# Edits to a minibinder against thioredoxin

The target was thioredoxin from Alistipes.

Target sequence: MKRLLLLTVAAAFVACGQKPAGNSVDSIRSSDGVEVLSFHAKKRCPTCIAIENLTREVVEADFAAQLADSSLVFRVVNISEEEALADKYEVTWSSLLVIRHRKGAERVTDLTESAFANARTNPEKFKAELRAAIRKQLDR

Starting binder sequence: DDAEREFEYFYYRFKRFARRRSRRGYRFAEFFYLQFRQYPNPRFRRRFVRNFRRFFLYFIRNA

The two are predicted to dock like this:
Amino acid sequence: MKRLLLLTVAAAFVACGQKPAGNSVDSIRSSDGVEVLSFHAKKRCPTCIAIENLTREVVEADFAAQLADSSLVFRVVNISEEEALADKYEVTWSSLLVIRHRKGAERVTDLTESAFANARTNPEKFKAELRAAIRKQLDR
Amino acid sequence: DDAEREFEYFYYRFKRFARRRSRRGYRFAEFFYLQFRQYPNPRFRRRFVRNFRRFFLYFIRNA
């Protein structure tokens, strides 16, 4: 059960559980938008480095406007320096996540396995999948 | 510990599955084995095994 982080993300809600949906609580909007997180471990492998570099290429080439207006943010995260963030998304090794933030809620698309499968041997397939995932999260 | 036993269960099966299907998959299994051995934290080790199982299942489905 990975509600740990979901429950802790809802730390504002966890208290004495209240179930009513609705946004009666003025939870100030987190910054809305899409966040692309490229996690890496302290010791890096060639595939992990390729994933990061290809991801940077995609976001800088195909989403420059969204980077400029901050509707898309790209972050490279060292797991050993950001353990709380890695815990939140249940990350253990190099990972690639595309996260839509909307009114405090999160939708996570995890591309880690396909990235490892394709980054070095079929990089255009990896980049196409990444573009599609980012566009889908931007449209929602 | 139970996490190590479960990891080795999937690790050896991943290597056997990948051996004649995906050299890259085989190397990933070896890489993750070395990574698992470097992290003694019990909570992290359990998460590692769960994520490794997901990775294995992905390769089975996409081989």

All structures and binding effects described here were predicted by computation, and none was measured.

Round 1. R47->T/R50->Y/Y58->T, in helix 3 of the binder, was inferior by the score to the starting sequence, which served as the first working design. The edits removed two positive charges and moved a tyrosine along the helix. Neither sequence could be placed on the target with confidence, so no contact accounted for the difference.

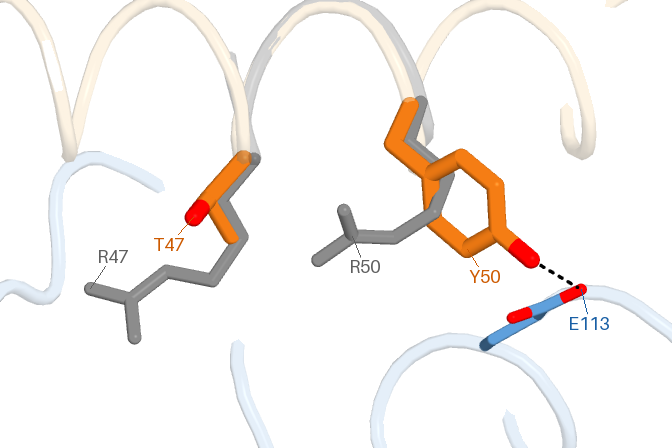
Binder edits R47->T/R50->Y near target E113, with the old binder overlaid on the new pose, old side chains in gray, new ones in orange and target residues in blue. Throughout, dashed lines are the polar contacts of just the one model drawn; a bond that most other predictions lack is treated as absent in the text.

Round 2. F31->Y/Y58->F/F59->H was expected to reduce affinity. A hydroxyl was added to a ring in helix 2 and removed from one in helix 3, where the next phenylalanine became a more polar histidine. The binding mode stayed uncertain, and the edits were dropped.

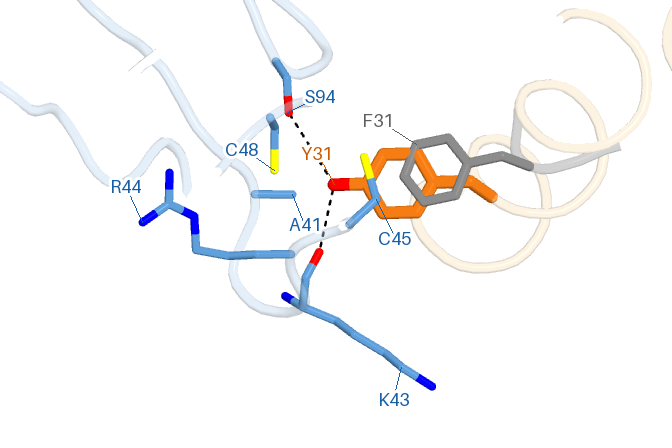
Binder edit F31->Y with target A41, K43, R44, C45, C48 and S94.

Round 3. With F55->H/Y58->H, the modelled interface deteriorated. Two large aromatic residues of helix 3 became smaller, more polar histidines. The loss of hydrophobic surface may have mattered, but there was no reliable pose against which to check this.

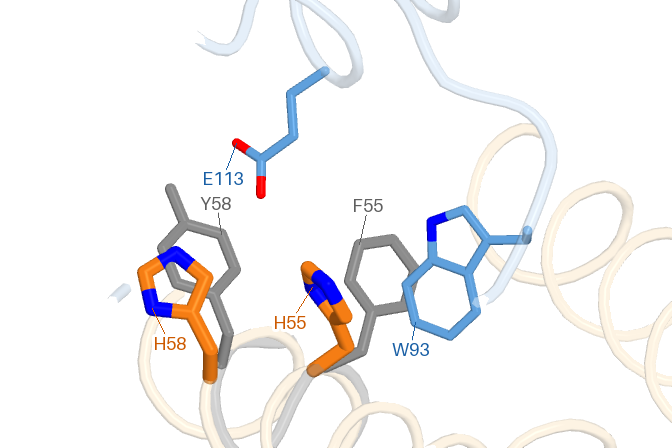
Binder edits F55->H/Y58->H near target W93 and E113, with the old binder overlaid on the new pose.

Round 4. R47->H/F48->Y scored as inferior to the working design. In helix 3, a long cationic side chain gave way to a shorter, mostly neutral one, and its neighbour gained a hydroxyl. The binder's position on the target remained unresolved.

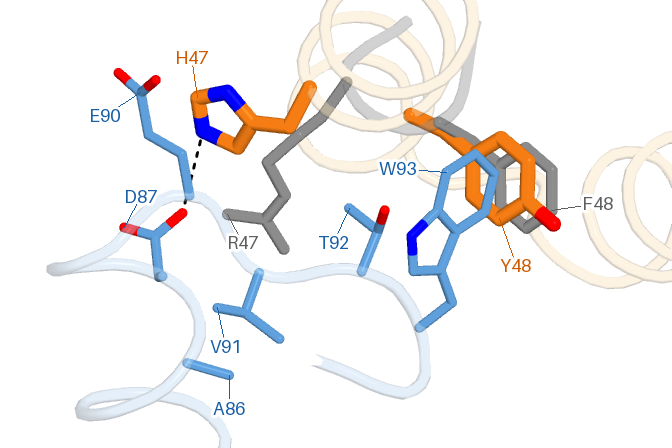
Binder edits R47->H/F48->Y with target A86, D87, E90, V91, T92 and W93.

Round 5. A reduction in affinity was expected from F44->L/Y58->F. Both edits were fairly conservative, leaving hydrophobic side chains toward either end of helix 3. No dependable contacts emerged to explain the result.

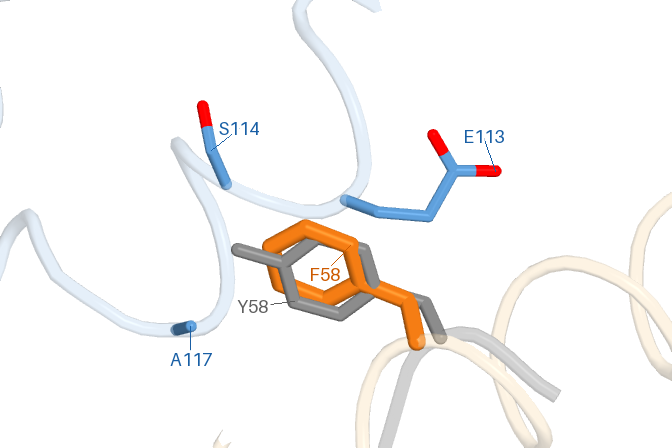
Binder edit Y58->F with target E113, S114 and A117.

Round 6. F44->I/R50->G/N51->F caused the modelled interface to deteriorate. Glycine in the middle of helix 3 could have loosened the helix, and phenylalanine lacked the hydrogen-bonding amide of asparagine. With the docking still ambiguous, both explanations were conjecture.

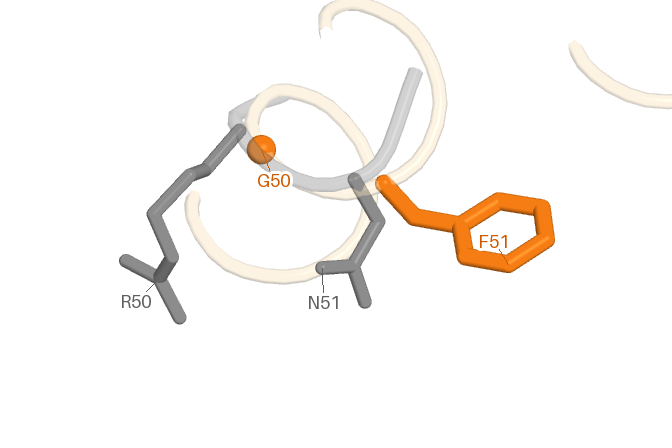
Binder edits R50->G/N51->F, with the old binder overlaid on the new pose and no target residue near enough to draw.

Round 7. The F44->D/R47->M/Y58->R variant was inferior by the score. It redistributed charge along helix 3, replacing two aromatic residues with charged ones and an arginine with neutral methionine. It too lacked a trustworthy placement on the target.

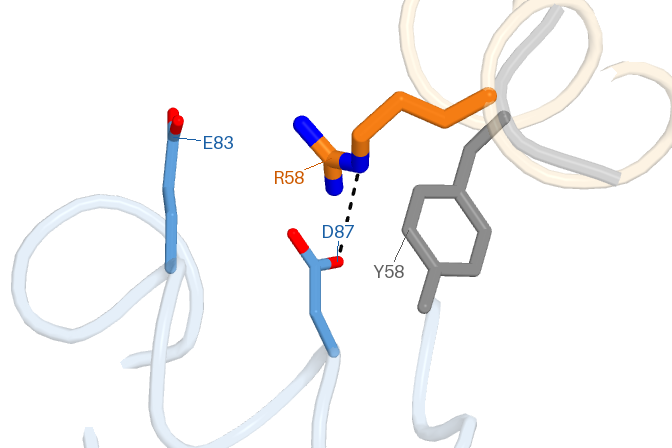
Binder edit Y58->R near target E83 and D87, with the old binder overlaid on the new pose.

Round 8. F32->Y/R47->V was expected to lower affinity. A ring in helix 2 became more polar, and helix 3 received a β-branched residue of modest helical propensity. The complex was too uncertain to interpret, and the starting sequence remained the working design.

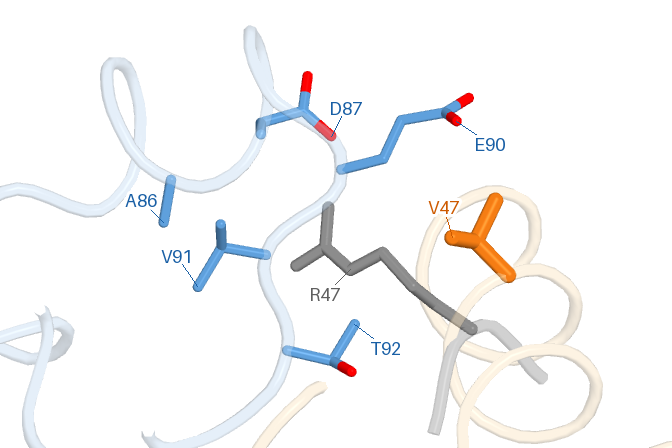
Binder edit R47->V with target A86, D87, E90, V91 and T92.

Round 9. With F28->D/F31->Y/Y58->F, the modelled interface improved greatly, and the variant became the working design. The binder now adopted a well-defined pose. In helix 2, D28 lay against target C45, hydrogen-bonded to the backbone and side chain of target T47, and formed a salt bridge with target R120. A short carboxylate could accept hydrogen bonds near the start of a target helix while pairing with arginine, which phenylalanine could not do. Binder Y31 rested along target K43, R44, C45 and P46, and F58 in helix 3 met target E113 and S114. The latter two edits had also appeared in round 2, which suggested that D28 was decisive, although the presence of F59->H in that round prevented a clean comparison.

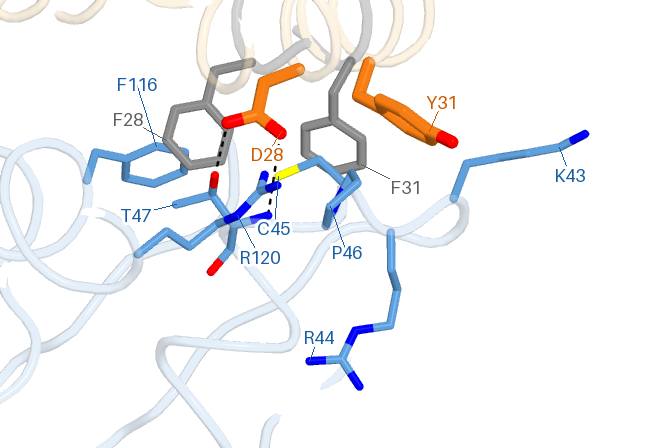
Binder edits F28->D/F31->Y near target K43, R44, C45, P46, T47, F116 and R120, with the old binder overlaid on the new pose.

Round 10. Y31->H/F55->Y was expected to reduce affinity sharply. In the working design, Y31 had covered the target stretch from K43 to P46, and F55 in helix 3 had sat against target W93 and F116. After the edits, the binder could no longer be placed reliably. Histidine may have offered too little surface, or the new hydroxyl may have suited the aromatic patch poorly; the two effects were not separated.

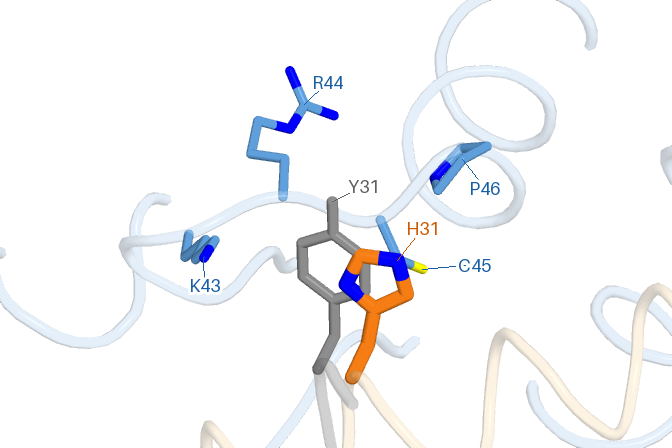
Binder edit Y31->H with target K43, R44, C45 and P46.

Round 11. D28->H/F52->I was far inferior by the score. Binder H28 still hydrogen-bonded to target T47 and touched F116, but it lost the bond to the T47 backbone, the contact with C45 and the salt bridge to R120. Binder Y31 left target R44 and P46 while gaining a hydrogen bond to the K43 backbone. In helix 3, I52 contacted target W93 as F52 had, and binder F55 reached target E113. The lost contacts thus lay in helix 2, making removal of the carboxylate the likelier cause.

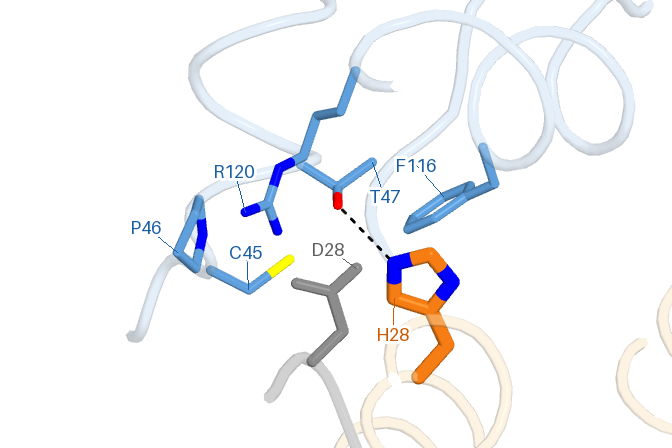
Binder edit D28->H with target C45, P46, T47, F116 and R120.

Round 12. After R24->Q/D28->I/F58->W, the modelled interface deteriorated severely. Binder Q24, in helix 2, removed a positive charge from beside target R120 and hydrogen-bonded to the backbone of target F116. The larger W58 kept target E113 and S114 and extended to A117. However, I28 offered only nonpolar contact with target F116 in place of the aspartate's polar network, and binder Y31 lost target K43, R44 and P46. These losses probably outweighed any benefit from the other two edits.

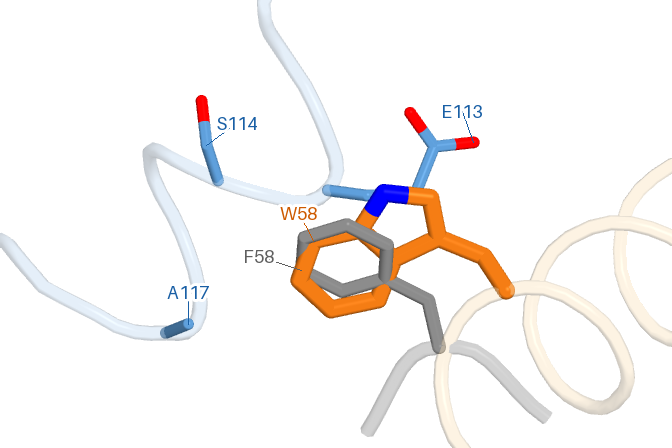
Binder edit F58->W with target E113, S114 and A117.

Round 13. R24->N/R27->E was expected to enhance affinity, and both edits entered the working design. The two helix 2 arginines had stood close to the similarly charged target R120. In their place, N24 lay against R120 and hydrogen-bonded to it, while E27 formed a salt bridge with it and contacted target P46. Binder F55 also gained contact with target E113. Turning repulsion into attraction around target R120 was a plausible explanation, though the share of each edit was unknown.

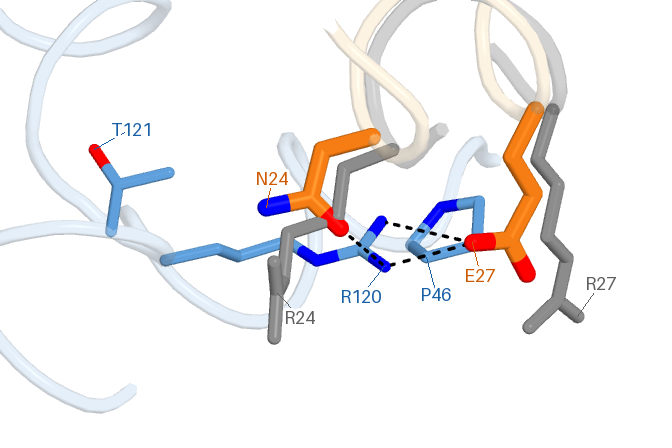
Binder edits R24->N/R27->E with target P46, R120 and T121.

Round 14. D28->I/L34->E scored as far inferior to the new working design. Isoleucine again traded the interactions with target C45, T47 and R120 for contact with F116, and binder N24 lost its hold on R120 as well. Binder Y31 left target K43 and picked up C48, W93 and a hydrogen bond to the S94 backbone, evidently without compensating. Position 34 of helix 2 made no persistent target contact as either residue, so the contacts implicated D28->I, although an effect of E34 on the binder itself was not excluded.

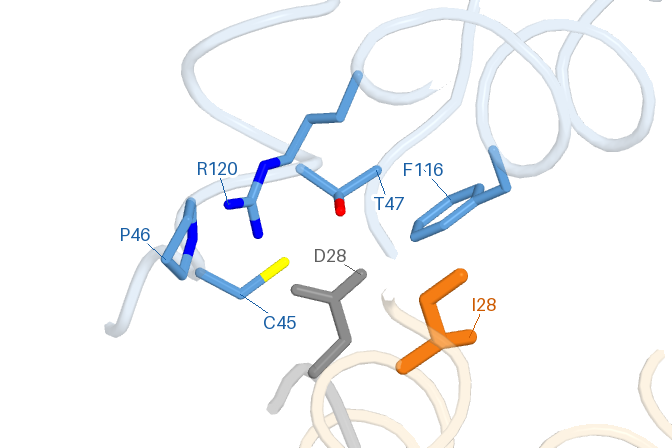
Binder edit D28->I with target C45, P46, T47, F116 and R120.

Round 15. A large reduction in affinity was expected from A3->V/D28->I/F55->M. Position 3, in helix 1, had no lasting contact with the target, and M55 retained the phenylalanine's target partners W93, E113 and F116. I28 once more gave up the polar bonds to target T47 and R120. Binder N24 moved from target R120 to T121 and the F116 backbone, and binder Y31 exchanged target K43 for C48. Every variant that replaced D28 had fared much worse, which supported its importance even though it was never edited alone.

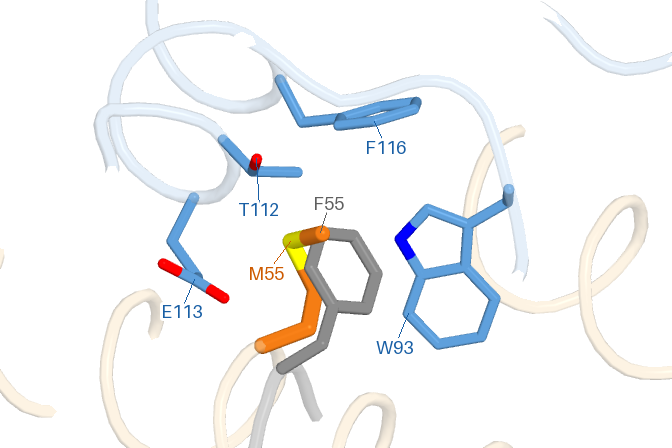
Binder edit F55->M with target W93, T112, E113 and F116.

Round 16. Q35->N/R47->N/F48->N led to a marked deterioration of the modelled interface. Binder Q35, in helix 2, had hydrogen-bonded to the backbone of target T92 and contacted W93; the shorter N35 instead met target A41 and K43, bonding to the K43 backbone. Binder R47 had formed a salt bridge with target D87 and lain along E90 and T92, whereas N47 only grazed D87 and T92. Binder N48 kept target T92 but lost W93. Elsewhere, binder F44 gained target I79, and F55 lost target E113. The asparagines appeared too small to sustain the contacts around target T92 and W93, but no single edit could be blamed.

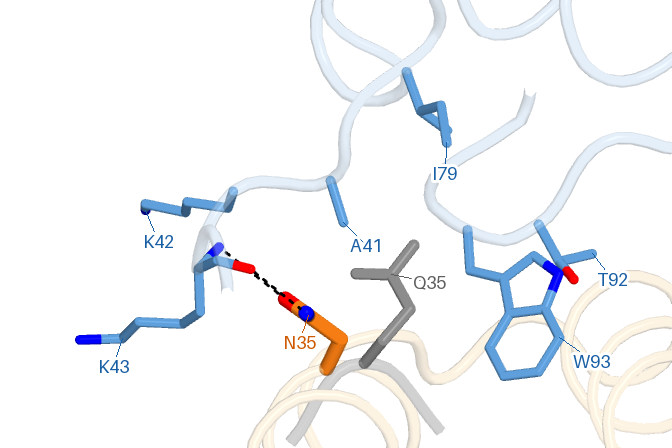
Binder edit Q35->N with target A41, K42, K43, I79, T92 and W93.

Round 17. D2->R/F55->M was inferior by the score. Position 2 of helix 1 did not engage the target consistently before or after, and M55 again kept target W93, E113 and F116. Binder F58 and F59 gained contact with target A117, and F59 also with F116, but binder D28 lost its bond to the target T47 backbone and binder Q35 lost target W93. Flexible methionine may have seated the binder less well than a flat ring, although the charge reversal at position 2 could also have contributed.

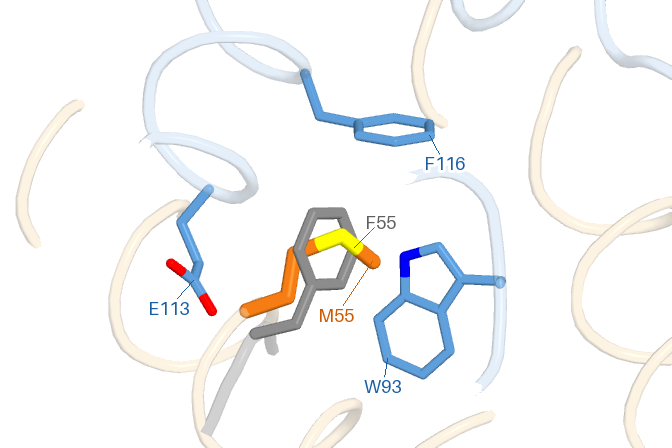
Binder edit F55->M with target W93, E113 and F116.

The best design was that of round 13, which carried R24->N/R27->E/F28->D/F31->Y/Y58->F relative to the start. It was far superior to the starting sequence by the score, and its interface was predicted with confidence.

Final binder sequence: DDAEREFEYFYYRFKRFARRRSRNGYEDAEYFYLQFRQYPNPRFRRRFVRNFRRFFLFFIRNA

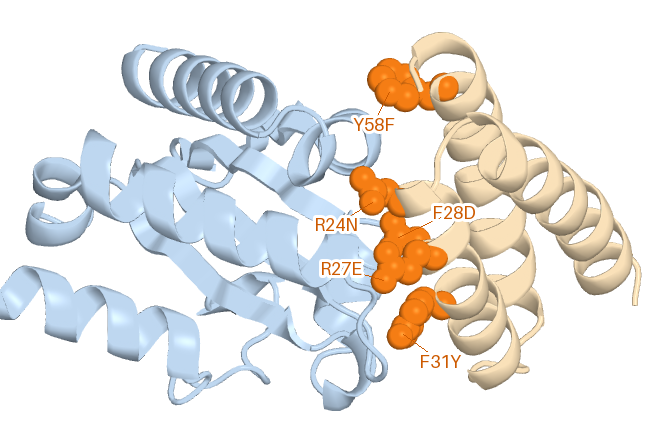
The whole final complex, with the target in pale blue, the binder in pale orange and side chains that differ from the start as orange spheres.

On binder helix 2, the predictions favored side chains that complemented target T47 and R120. The best-supported choice was aspartate at position 28, which bridged the two. A neutral amide at 24 and a carboxylate at 27, introduced together, further engaged target R120. Tyrosine at 31 covered target K43 to P46, and glutamine at 35 had the length to reach the target T92 backbone.

The rest of the favored interface centred on target T92, W93 and F116, covered by binder phenylalanines 32, 44, 48, 52 and 55, with binder F58 against target E113 and S114. Binder N51 hydrogen-bonded to target T92 and the E90 backbone, and binder R47, R50 and R54 paired with target D87, E90 and E113, respectively. These assignments rested on modelled contacts and combined edits, with no position tested alone. Within that limit, the predictions disfavored arginines beside target R120, histidine or isoleucine in place of binder D28, small polar residues across binder positions 35, 47 and 48, and the tested replacements of binder Y31 and F55.